Side-chain changes in a nanobody designed against an AsnC-family regulator

The target was an AsnC-family transcriptional regulator from Ignicoccus, possibly a single domain of it: MARVYLLIKTESGMEEKVYQALKGLDYVSRVDIVTGPYDVIAIFEADSLSKIEDYILNKVRKSEGIRETTTLIALTA

The starting binder was a nanobody: QVQLQESGGGLVQAGGSLRLSCAASGNDFSIIAFGWYRQAPGKEREFVAAIYVDGDTDYADSVKGRFTISRDNAKNTVYLQMNSLKPEDTAVYYCASRSGSYWGQGTQVTVSS

Folding the sequences together gives this model.
Amino acid sequence: MARVYLLIKTESGMEEKVYQALKGLDYVSRVDIVTGPYDVIAIFEADSLSKIEDYILNKVRKSEGIRETTTLIALTA
Amino acid sequence: QVQLQESGGGLVQAGGSLRLSCAASGNDFSIIAFGWYRQAPGKEREFVAAIYVDGDTDYADSVKGRFTISRDNAKNTVYLQMNSLKPEDTAVYYCASRSGSYWGQGTQVTVSS
């Protein structure tokens, strides 16, 4: 099982829209709107890292309201 | 990679109850959000209910308080409990991933007056 933490900065006022969009995606086990230097965090889990990487590149980074993302790959998963 | 099969449809009198099941095959069930959708003859397919990986749920206004979506990750199954059924609930009901990537074949629900 691979796990990835995606840390997201959104456009102003877009936090809820981004949260709702990510919540429905495949491989997403958790999404939260958070405080601090990021606005949304999403946790992706799948049986391979390549599934998650392809999905992030093709679906997540094209979503409206995302300003930037930072990807953290879990080494303990 | 997920295959979905609905069951539990049938004919029921208005005011009755029915439980739909959606059996999933594949390894990804526990990390996919699922939904139930329905399509009546001559109408567009519409959202009914969704259940997310964290257990949160959403419902269409027309079914709130009457329908309950649930999931059993041990059995790889999503359920729709439909209570207080009305003739306007008559439709083919589809199980699908919330993303729209996987769809079942549908099960007919007919509510007679």

The site centred on the target's helical K23 and G24, the loop from L25 to V28, and the strand beginning at S29, with A46, D47 and K51 alongside. All three of the binder's CDR loops reached it. Residues are numbered sequentially along each chain, not by an antibody scheme. Every structure and outcome here is a prediction, untested by experiment.

The first step was Y52G, in CDR2, where the tyrosine rested against target K23 and G24. The predicted consequence for complex formation was a loss. No reliable pose emerged, perhaps because glycine left nothing to cover that helix end.

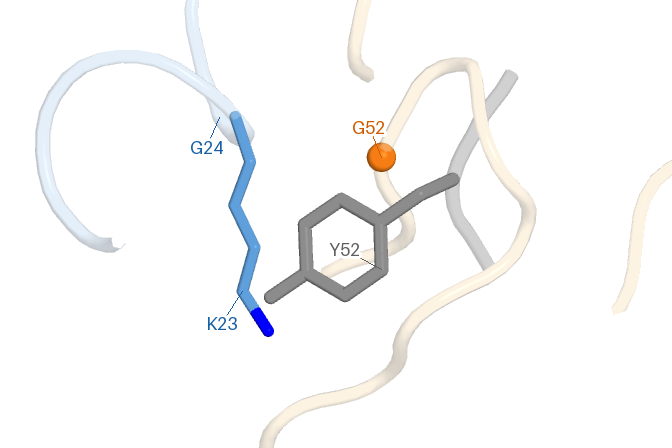
Y52G near target K23 and G24, with the old side chain gray, the new one orange and target residues blue. These views use one predicted model apiece and draw its polar contacts as dashes; a bond that most other predictions lack is treated as absent in the text.

V53R replaced a CDR2 valine that packed against target S29. Predicted binding dropped. The variant could not be placed with confidence; a long, charged side chain may have fitted poorly against the strand.

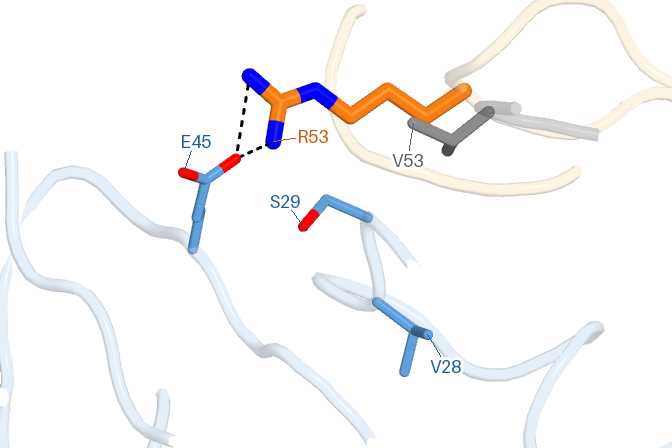
V53R near target V28, S29 and E45.

R98K changed a CDR3 arginine lying against target G24. The variant was predicted to bind no differently and was set aside. Lysine kept the contact, suggesting that either long, basic side chain could serve.

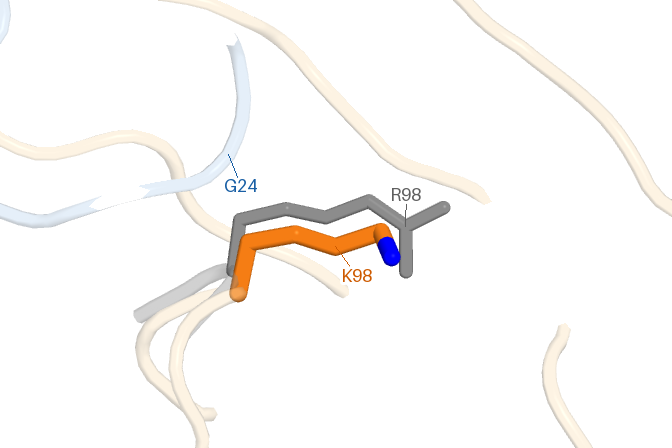
R98K near target G24.

A33Q lengthened a CDR1 alanine that only grazed target K23 and G24. The mutant was expected to bind more avidly and became the working design. Glutamine packed on G24, which binder Y52 ceased to contact, and hydrogen-bonded to the backbone of target L25 and V28. Its amide probably satisfied main-chain groups that alanine could not.

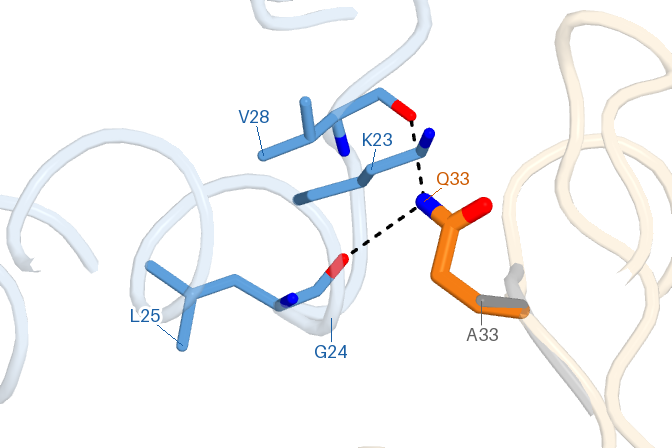
A33Q near target K23, G24, L25 and V28.

D56T altered a CDR2 aspartate that packed against target K23 and formed a salt bridge with it. The variant was modelled as binding less strongly than the working design. Threonine still hydrogen-bonded to K23, but a neutral partner apparently could not replace the charge pair.

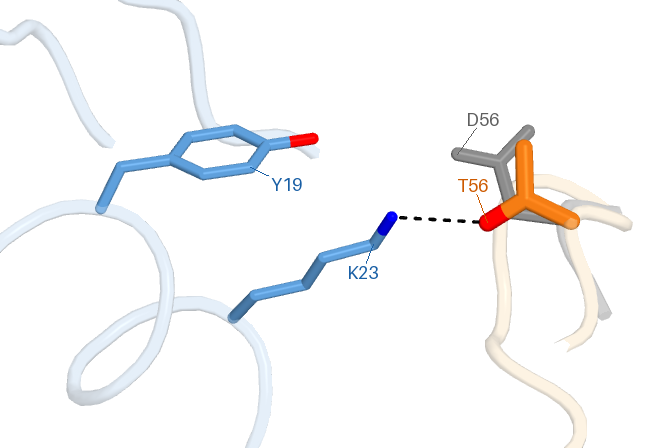
D56T near target Y19 and K23.

Y52R exchanged the tyrosine, now resting on target K23 alone, for arginine. The outcome was a large predicted loss of binding. No dependable pose was found, possibly because a positive charge beside the lysine was unfavorable.

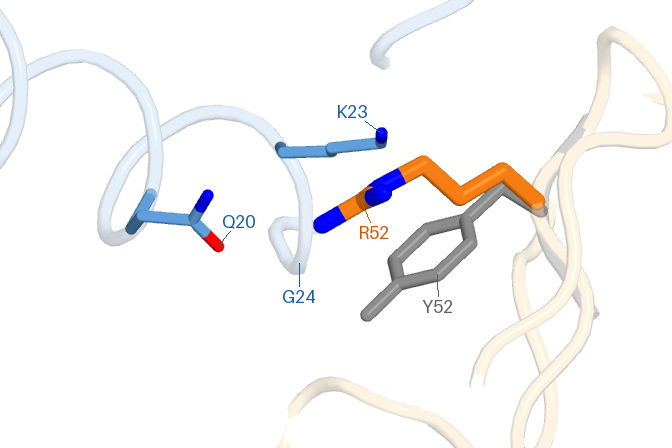
Y52R laid onto the earlier design's pose, near target Q20, K23 and G24.

S101D changed a CDR3 serine that hydrogen-bonded to target D26. Complex formation showed a predicted gain, and the change joined A33Q in the working design. The aspartate formed a salt bridge with target K59, which evidently outweighed both the lost hydrogen bond and the like charge of nearby D26.

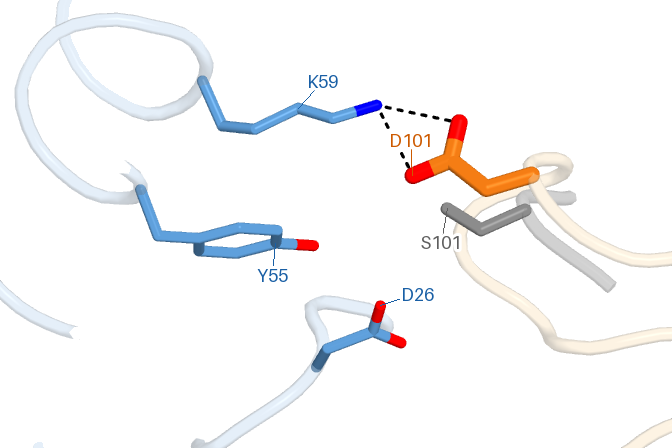
S101D near target D26, Y55 and K59.

S99Y enlarged a CDR3 serine that hydrogen-bonded to target D26 and paired backbone to backbone with G24. Computed binding fell sharply. The model gave no trustworthy pose; a ring was probably too bulky where the two main chains met.

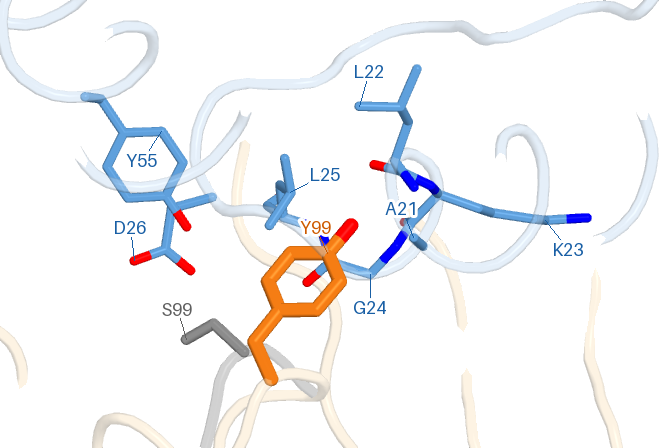
S99Y laid onto the earlier design's pose, near target A21 through D26 and Y55.

D54Q replaced a CDR2 aspartate that scarcely reached target K23 and S29. The interface was predicted to bind better, so the working design became A33Q/D54Q/S101D. Glutamine packed against target R30 and hydrogen-bonded to the backbone of target V31. Its extra length likely brought the strand within reach.

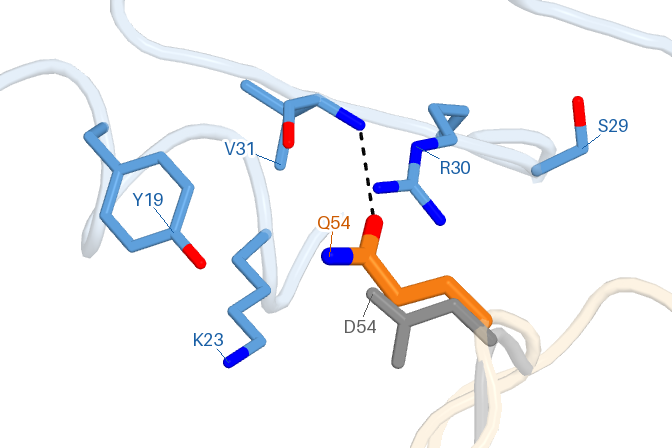
D54Q near target Y19, K23, S29, R30 and V31.

Y52R was then tried on this new background, where the tyrosine still lay against target K23. The mutant was expected to bind far less avidly than the working design. Again no pose was convincing, so the added contacts elsewhere did not appear to compensate.

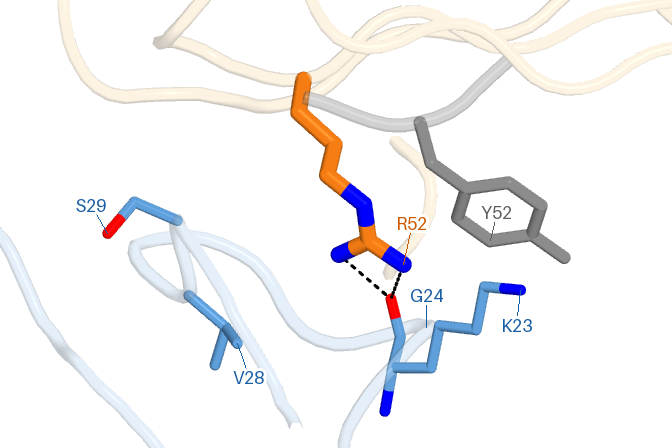
Y52R near target K23, G24, V28 and S29.

D56N turned the aspartate paired with target K23 into its amide. The variant was predicted to bind much less strongly. Asparagine only brushed target Y19 and K23, and although binder D58 took up a salt bridge with K23, this was not enough. Together with D56T, the result pointed to a need for negative charge at position 56 itself.

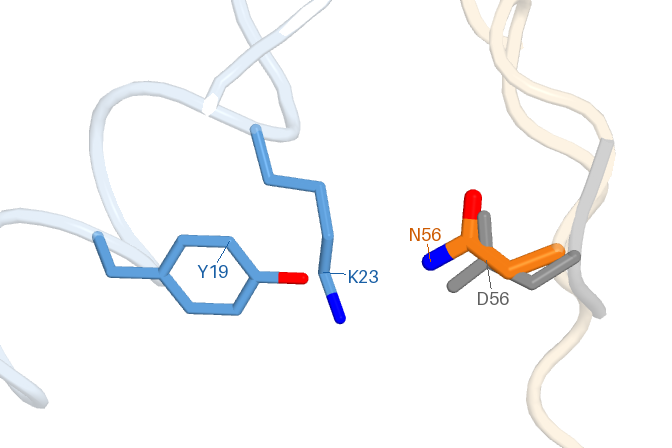
D56N near target Y19 and K23.

V53D put an acid in place of the valine against target S29. The result was a large loss in modelled binding. Aspartate hardly met target V28 and S29, while binder I31 gained contact with S29. A carboxylate was presumably a poor substitute for nonpolar packing.

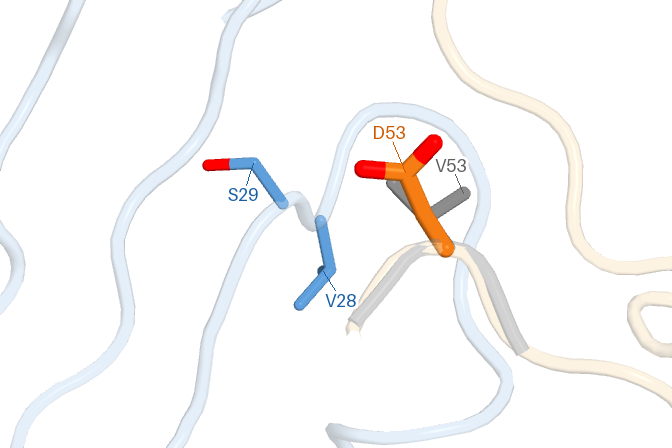
V53D near target V28 and S29.

Q33I replaced the glutamine that lay on target G24 and bonded to the L25 and V28 backbone. The predicted effect on complex formation was a severe loss. No reliable pose remained. Isoleucine cannot make side-chain hydrogen bonds, and since alanine had been tolerated, its branched bulk may also have interfered.

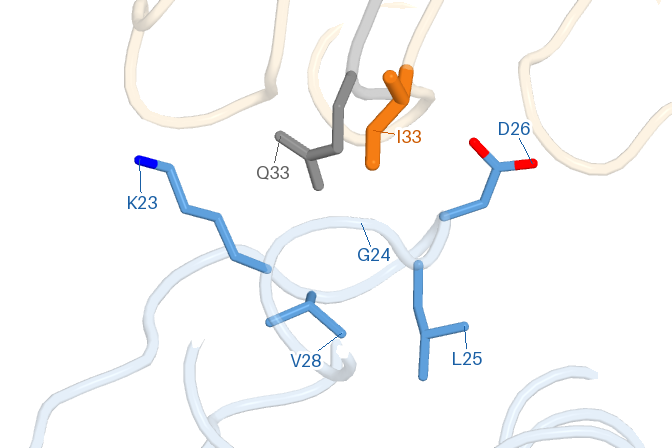
Q33I near target K23, G24, L25, D26 and V28.

Y52D substituted an acid for the tyrosine on target K23. Predicted binding dropped steeply. The complex could not be modelled confidently, despite a charge complementary to lysine. With glycine and arginine also disfavored, the likeliest common cause was the missing aromatic surface.

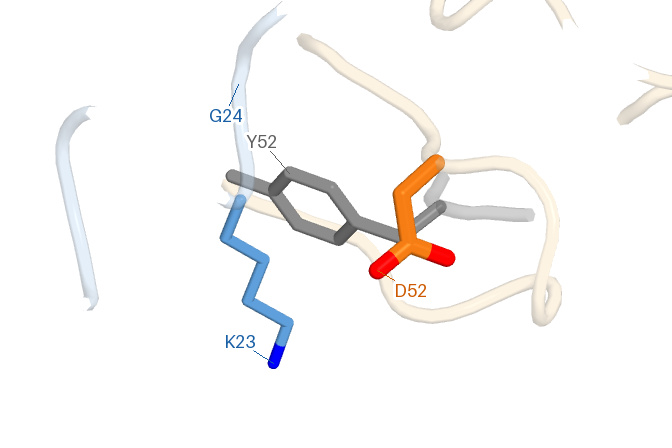
Y52D near target K23 and G24.

D101K reversed the charge of the aspartate that bridged to target K59 and sat near D26. The interface was computed to bind worse. Lysine lost the bridge and made only glancing contact with D26, suggesting that K59 was the more useful partner here.

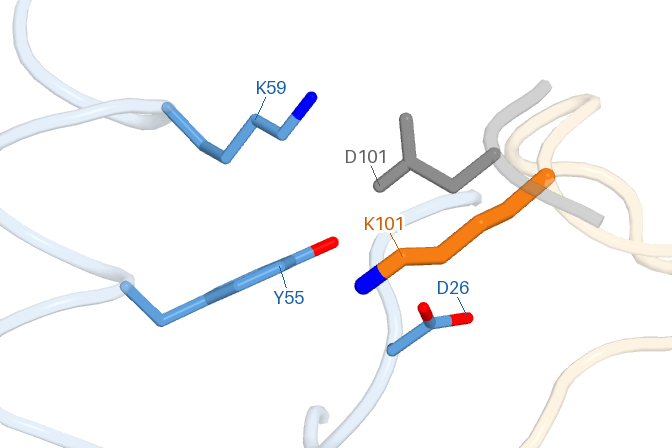
D101K near target D26, Y55 and K59.

V53W placed tryptophan where valine packed against target S29. The mutant was expected to bind far less avidly. It had no credible pose, probably for lack of room. Alongside the arginine and aspartate results, this implied a preference for a compact, nonpolar residue.

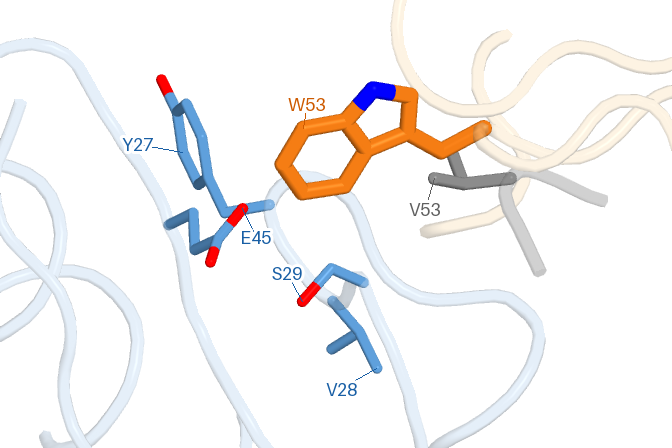
V53W near target Y27, V28, S29 and E45.

S99D acidified the serine bonded to target D26 and the G24 backbone. The variant was predicted to bind much less strongly than the working design. Aspartate packed on target L25 and hydrogen-bonded to Y55, and binder Q54 gained contact with K23. However, both of serine's bonds disappeared and the new charge lay near D26, which probably cost more.

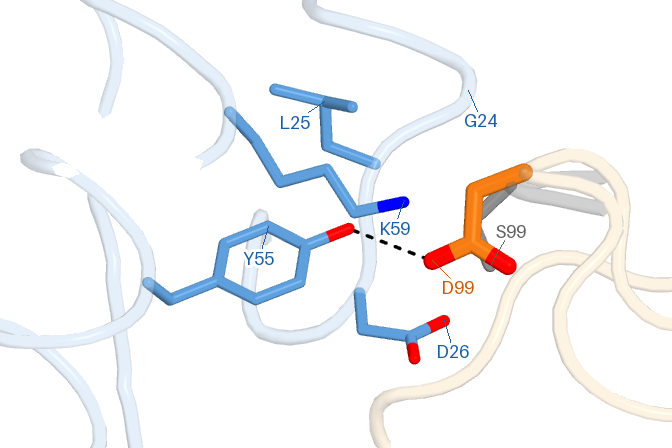
S99D near target G24, L25, D26, Y55 and K59.

I31L changed a CDR1 isoleucine that packed on target Y27 and A46 and shared a backbone hydrogen bond with Y27. The outcome was no real change in predicted binding, and isoleucine stayed. Leucine preserved both Y27 interactions and traded A46 for E45, apparently an even exchange.

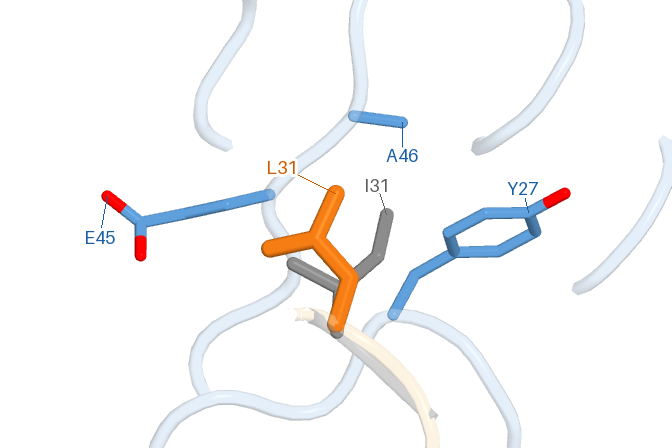
I31L near target Y27, E45 and A46.

The best design was A33Q/D54Q/S101D, which had a confidently modelled interface and was predicted to bind far better than the starting nanobody: QVQLQESGGGLVQAGGSLRLSCAASGNDFSIIQFGWYRQAPGKEREFVAAIYVQGDTDYADSVKGRFTISRDNAKNTVYLQMNSLKPEDTAVYYCASRSGDYWGQGTQVTVSS

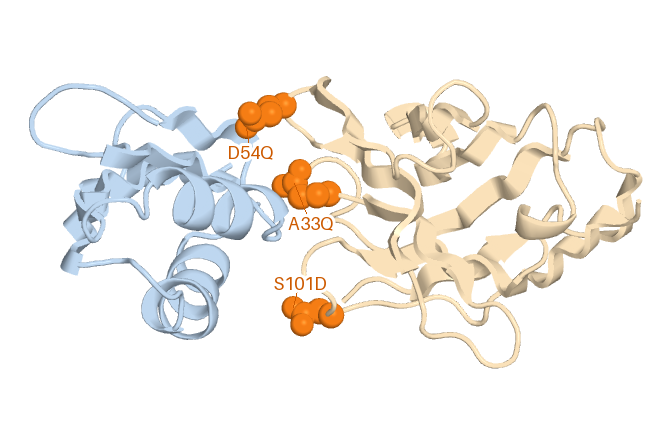
The whole final complex, with the target pale blue, the binder pale orange and side chains differing from the start as orange spheres.

Overall, the predictions favored a binder that engaged the target's exposed backbone and paired acids with its lysines. Glutamine suited binder position 33, reaching the main chain of target L25 and V28, and position 54, reaching that of target V31. Aspartate suited position 56, opposite target K23, and position 101, opposite K59. Binder D28 also bridged to target K51, but was never varied.

Close packing appeared to call for tyrosine at binder position 52 against target K23, valine at 53 against S29, and a small, neutral serine at 99 beside G24 and D26. Position 31 accepted isoleucine or leucine, and position 98 arginine or lysine. The predictions argued against removing the ring at 52, adding bulk or charge at 53 or 99, putting isoleucine at 33, neutralizing 56, or reversing the charge at 101.